Mutations in a helical minibinder against the Obg domain

The target was the Obg domain of the GTPase Obg from Porphyromonas gingivalis: SNFVDYVKIYCRSGKGGRGSTHFRREKYIPKGGPDGGDGGRGGHVFLRGNRNYWTLLHLRYDRHIMATNGQSGGAKRSTGANGEDRIIEVPCGTAVYDADTGEFITDITEHGQQVMLLQGGRGGHGNTFFKTATNQAPRYAQPGEPAQERMVIMQLKML

The starting design was a minibinder of 77 residues: SIRKRFMRDAVKFRKLMNEAAKDPKVLPKVLAARARFFAEVKKIEEDNADLPDDDILEKINKALIRLIETAERLLNQ

This is the structural model for those sequences.
Amino acid sequence: SNFVDYVKIYCRSGKGGRGSTHFRREKYIPKGGPDGGDGGRGGHVFLRGNRNYWTLLHLRYDRHIMATNGQSGGAKRSTGANGEDRIIEVPCGTAVYDADTGEFITDITEHGQQVMLLQGGRGGHGNTFFKTATNQAPRYAQPGEPAQERMVIMQLKML
Amino acid sequence: SIRKRFMRDAVKFRKLMNEAAKDPKVLPKVLAARARFFAEVKKIEEDNADLPDDDILEKINKALIRLIETAERLLNQ
């Protein structure tokens, strides 16, 4: 055939962590100010070219690629940890398409070329972010943004 | 894991192909062996479709090891 290597994989970025709704607890103060921190971002999914690869078989047998979620924010304005990114290494010369629509997404042509396939969700702001002169004790925080997900087809022509 | 072993072996074969490319008498023979490896992979996948993915990849890695050994022999002639 015209192609010797072809794979269809599921990819998902990480969701953002939620922001924290938290208040300082101080001696002799009945109601402390807000100190909830932000959630971390979810992990991204990247593609990266690698000149030492000559086949997509590693992905045929690892067809579910998921970055991890960001962690929730905490007390004392602590920011949640970011999720871990996933890097999908492919041979140079790999073309990538959306599996559901057939639309061309990108072409990985050079070693070290890195392209973001899916963006991790942003972390949500904690209640500290929402403090204003007229709202000194916000009782709400943002959720993290949802993960992105995509089915992709990767094709490699062998010379 | 088997995935890591497979990729390590795949990189080793890439390096053997790079060496073979320096010798026009050897390169076609290594490329022919690679073509037979892909045919073998297709047969392995067809014959073992009901096995777990890791078991199939283990069989494919054994075929890759044989490809590596063939390339090493051709380069030592």

The site centred on a target loop bearing Asn52, Tyr53, Trp54 and Thr55, and the adjoining helix bearing Leu57, His58, Arg60 and Tyr61. Side chains from the binder's three helices gathered around target Trp54, while its third helix supplied much of the surface facing target Tyr61. All structures and binding effects described here were computed, and none was measured. Each variant was compared with the running best, initially the starting design.

Changing aspartate 53 to tyrosine, in the binder's third helix, was expected to reduce affinity greatly. The aspartate had rested against target Tyr61 and formed a salt bridge with target Arg63. With tyrosine, the binder could not be placed reliably on the target. The bulky ring may have been hard to accommodate, but so uncertain a model could not establish the cause.

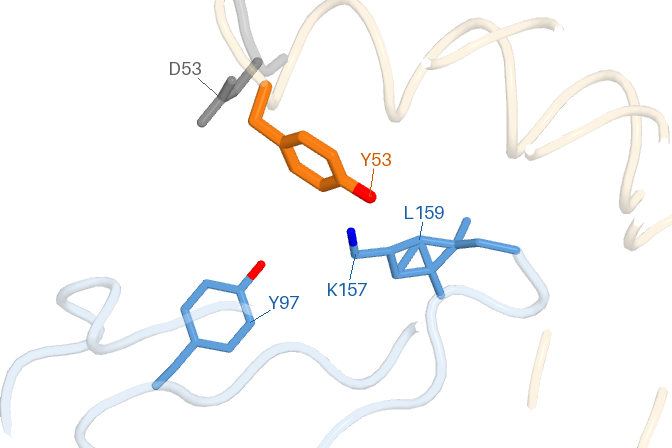
Aspartate 53 (gray) to tyrosine (orange), with the old binder laid onto the new pose and target Tyr97, Lys157 and Leu159 in blue. Each close-up shows one of several predicted models, with close polar atoms joined by dashes; the description keeps to bonds found in a majority of the models.

Mutating the same aspartate 53 to glutamine left predicted affinity about the same. Glutamine still lay against target Tyr61, although the salt bridge disappeared, as did a hydrogen bond from binder Arg3 to the target backbone. The salt bridge therefore seemed dispensable, and its loss alone was unlikely to explain the tyrosine result.

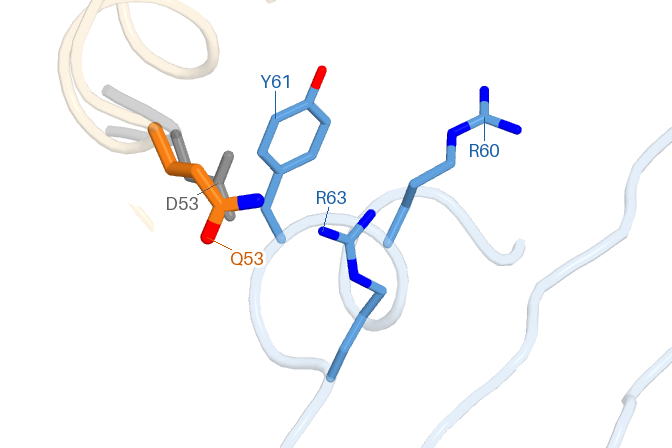
Aspartate 53 to glutamine, with target Arg60, Tyr61 and Arg63.

In the binder's first helix, alanine 10 to methionine was expected to enhance affinity. Alanine had touched only target Trp54, to which it also made a backbone hydrogen bond. Methionine kept these interactions and extended to target Tyr53, Thr55 and His58, suggesting that its long nonpolar side chain filled space a methyl group had left empty. This variant became the running best.

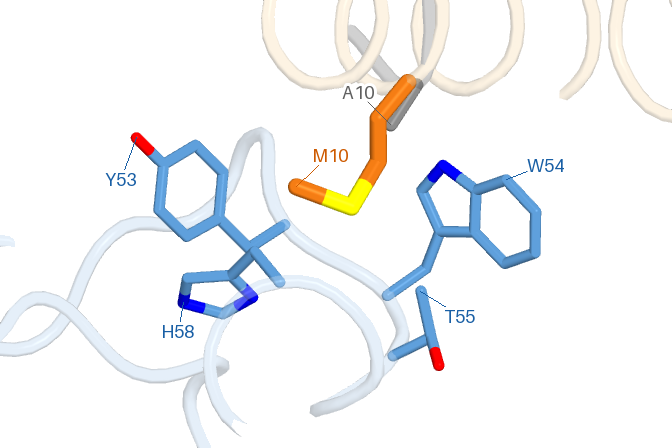
Alanine 10 to methionine, with target Tyr53, Trp54, Thr55 and His58.

A turn further along, arginine 14 to lysine made little difference to expected affinity and was not kept. Lysine preserved the positive charge and the contacts with target Asn52 and Trp54. It lacked arginine's hydrogen bond to the backbone of target Arg51, which apparently contributed little on balance.

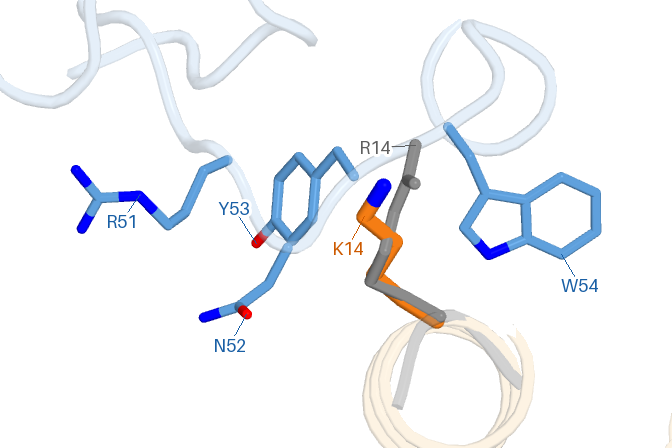
Arginine 14 to lysine, with target Arg51, Asn52, Tyr53 and Trp54.

The mutation of binder methionine 10 to asparagine was expected to reduce affinity sharply. Asparagine still touched target Trp54 but lost the backbone hydrogen bond and no longer reached Tyr53, Thr55 or His58. Nearby contacts shifted too, with binder Met7 leaving target Tyr53 and binder Asn18 bonding to target Asn52. A short amide probably filled this space poorly while paying a price for shedding water.

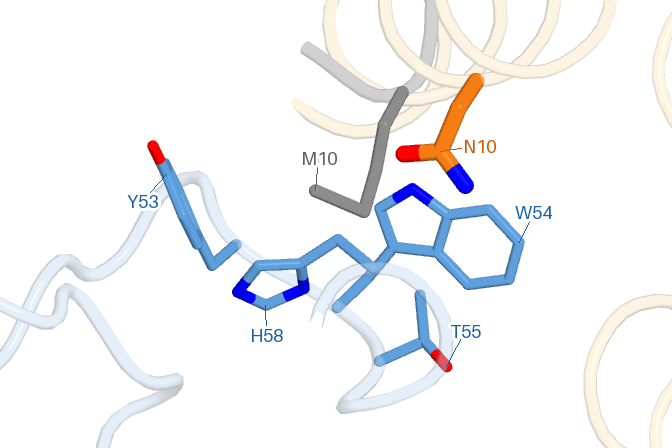
Methionine 10 to asparagine, with target Tyr53, Trp54, Thr55 and His58.

Predicted affinity was essentially unchanged by methionine 17 to phenylalanine, also in the first helix. Methionine had touched target Trp54, whereas the ring found no lasting partner on the target. That contact seemed peripheral, though methionine stayed in the running best.

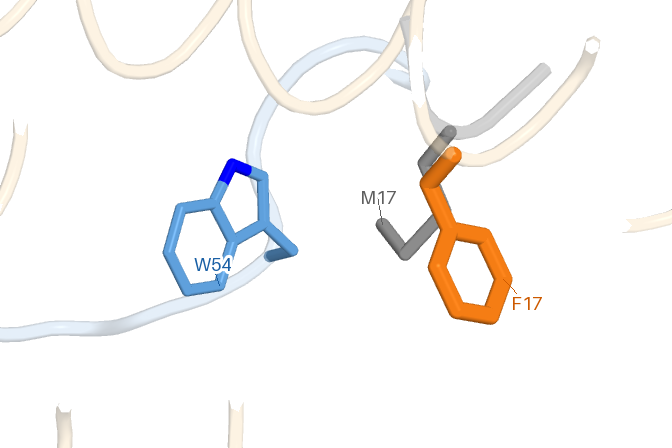
Methionine 17 to phenylalanine, with target Trp54.

Changing phenylalanine 13 to leucine in the same helix was expected to reduce affinity. Both side chains met target Trp54, but with leucine, binder Met17 lost touch with that ring and binder Arg3 lost its hydrogen bond. New contacts between the second helix and target Phe3 and Val4 evidently did not compensate. The broad aromatic side chain may have supported the tryptophan better.

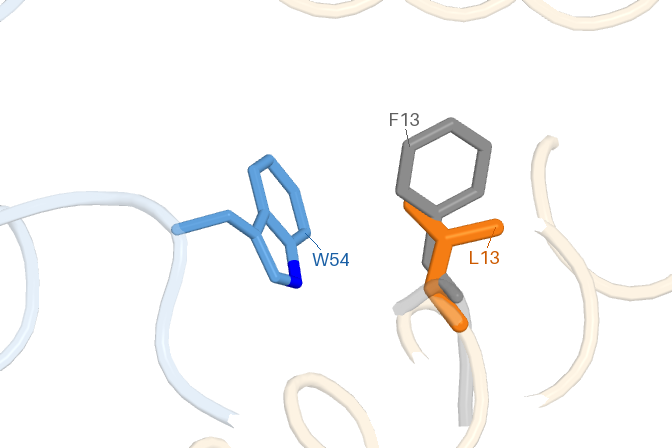
Phenylalanine 13 to leucine, with target Trp54.

In the third helix, isoleucine 56 to methionine was expected to leave affinity much as it was, and was not carried forward. Either residue lay against target Tyr61, suggesting that the ring accepted nonpolar neighbours of different shapes. Elsewhere, binder Arg3 gained a salt bridge with target Asp62 while some contact with target Trp54 and Thr55 was lost.

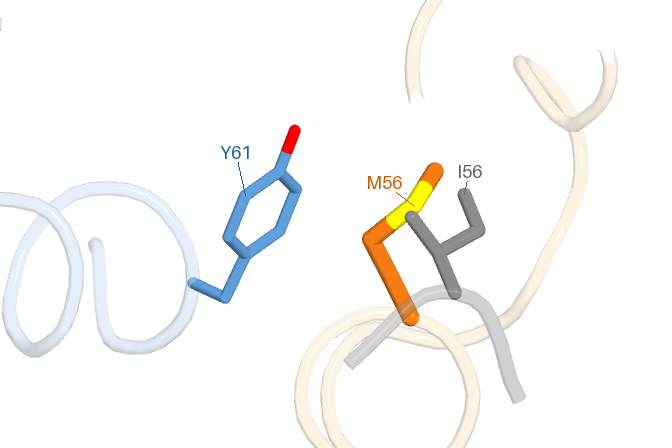
Isoleucine 56 to methionine, with target Tyr61.

At the same position, isoleucine 56 to glutamate was expected to reduce affinity. Glutamate maintained contact with target Tyr61 and even added a hydrogen bond to it. However, binder Glu45 no longer leaned on that ring, and binder Asp53 lost its salt bridge. Placing a charge in a nonpolar patch, close to other acidic residues, probably cost more than the hydrogen bond returned.

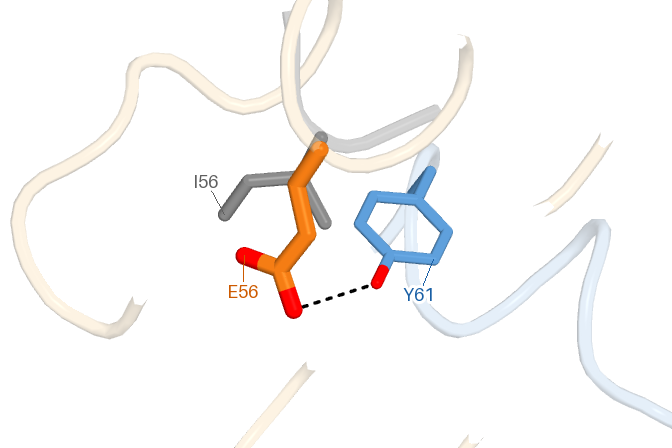
Isoleucine 56 to glutamate, with target Tyr61.

Back in the first helix, phenylalanine 13 to valine lowered the predicted affinity. Like leucine, valine still touched target Trp54 while binder Met17 ceased to do so. Together these variants suggested that a smaller aliphatic group could not replace the ring, and valine's modest helix propensity may have added to the cost.

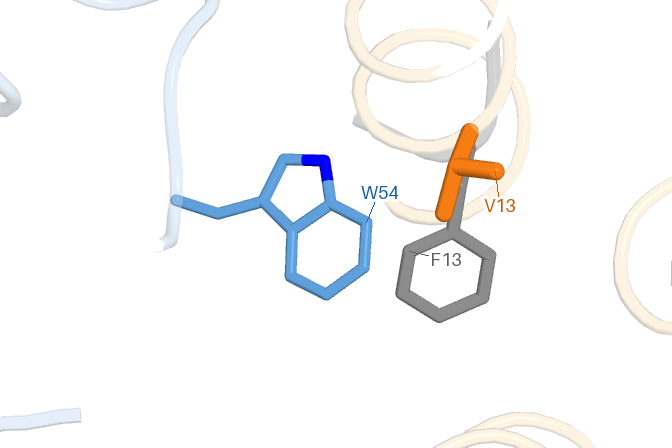
Phenylalanine 13 to valine, with target Trp54.

Mutating binder arginine 14 to glycine was expected to enhance affinity. Glycine only grazed target Asn52 and Trp54, and arginine's hydrogen bond to the backbone of target Arg51 was gone. Binder Asn18 now bonded to that backbone instead, binder Lys15 met target Asn52, and binder Arg3 paired with target Asp62. Since lysine had changed little, the benefit may have come from removing a long side chain and letting its neighbours approach the loop. Gly14 joined Met10 in the running best.

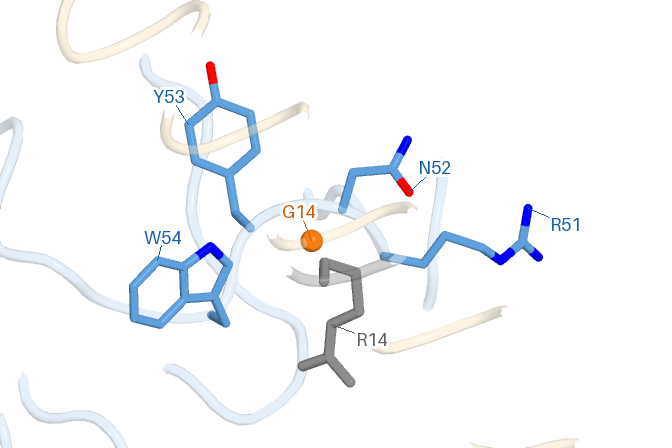
Arginine 14 to glycine, with target Arg51, Asn52, Tyr53 and Trp54.

A slight enhancement of affinity was expected from changing binder methionine 10 to tyrosine. Tyrosine retained the contacts with target Tyr53, Trp54, Thr55 and His58 and the existing backbone hydrogen bond, and added hydrogen bonds to the main chain of Trp54 and Thr55. Its ring plausibly filled the same space while bringing a hydroxyl within reach of the loop. The salt bridge from binder Arg3 disappeared, and binder Val41 and Lys42 reached target Phe3. Tyr10 was carried forward with Gly14.

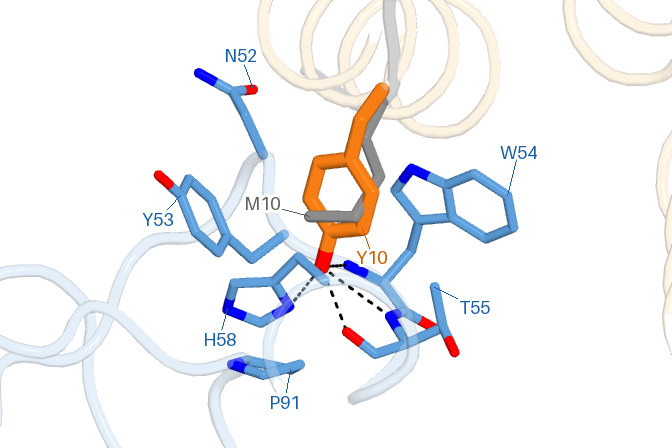
Methionine 10 to tyrosine, with target Asn52, Tyr53, Trp54, Thr55, His58 and Pro91.

A turn earlier in that helix, methionine 7 to isoleucine was expected to reduce affinity. Methionine had spanned target Tyr53 and His58, but isoleucine reached only His58, and the second helix lost some contact with target Phe3 and Thr55. The shorter, branched side chain seemed less able to fit along both rings.

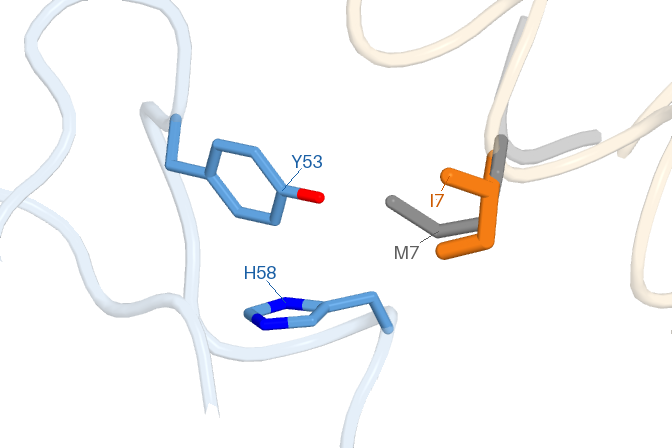
Methionine 7 to isoleucine, with target Tyr53 and His58.

Near the start of the first helix, arginine 3 to isoleucine had no appreciable effect on predicted affinity and was not retained. Arginine had donated a hydrogen bond to the backbone of target Tyr61, while isoleucine made no persistent contact. The bond was probably worth little, perhaps because water could replace it.

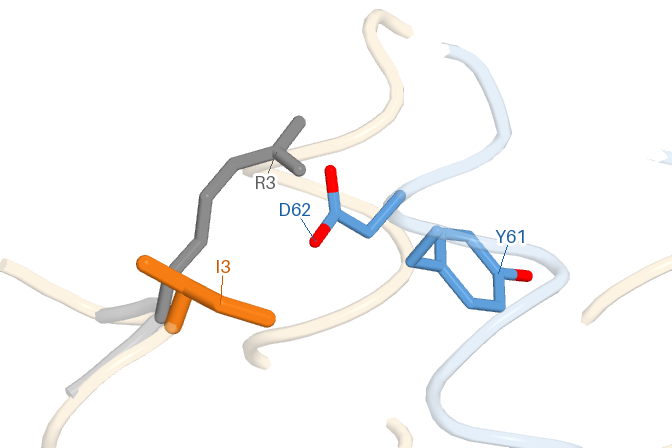
Arginine 3 to isoleucine, with target Tyr61 and Asp62.

The first-helix mutation of phenylalanine 6 to isoleucine was expected to reduce affinity. The ring had rested against target Leu57 and His58, whereas isoleucine did not consistently reach the target. Binder Tyr10 also shifted toward target Leu57, giving up its packing against Tyr53 and Trp54 and a hydrogen bond to the Trp54 backbone. Binder Phe6 may thus have both covered the target helix and held Tyr10 in position.

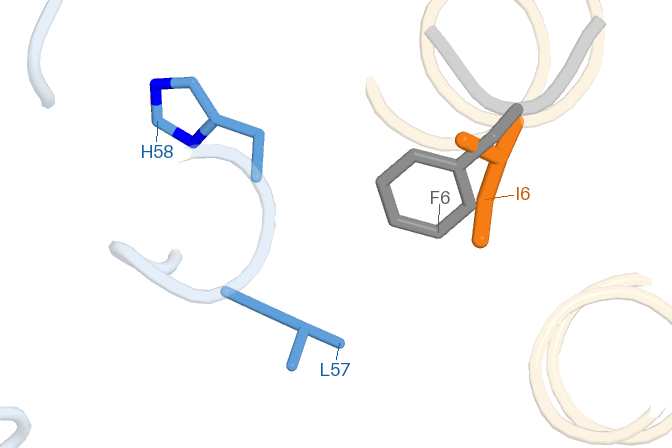
Phenylalanine 6 to isoleucine, with target Leu57 and His58.

The best design overall differed from the start by alanine 10 to tyrosine and arginine 14 to glycine. Together these were expected to enhance affinity greatly, and the interface was modelled with confidence.

Its sequence was: SIRKRFMRDYVKFGKLMNEAAKDPKVLPKVLAARARFFAEVKKIEEDNADLPDDDILEKINKALIRLIETAERLLNQ

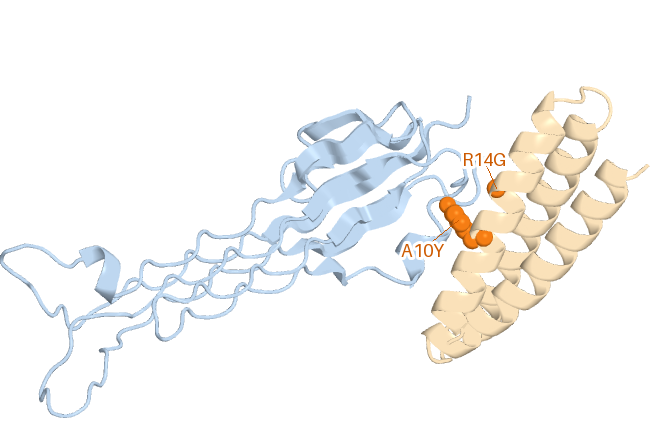
The whole final complex, with the target in pale blue, the binder in pale orange and the changes at binder positions 10 and 14 as orange spheres.

Overall, the predictions favored a close, largely nonpolar fit around target Trp54 and its neighbours. Binder position 10 called for a large side chain reaching from target Tyr53 to His58, with tyrosine slightly ahead of methionine. Phenylalanine was preferred at binder positions 6 and 13, methionine at 7, and glycine over a long basic residue at 14. Binder position 56 suited a nonpolar side chain against target Tyr61. Binder Phe37, Phe38, Val41, Leu57, Ile60 and Leu64 added hydrophobic surface, and binder Glu45 paired with target Arg60, although none of these was varied.

The changes to avoid in the binder, by the same predictions, were alanine or asparagine at 10, smaller aliphatic residues at 6 and 13, isoleucine at 7, glutamate at 56 and tyrosine at 53. Binder positions 3 and 17 tolerated the replacements tried, and 53 accepted glutamine. For modelled affinity at this site, a well-fitted shape generally appeared to matter more than an individual salt bridge or hydrogen bond.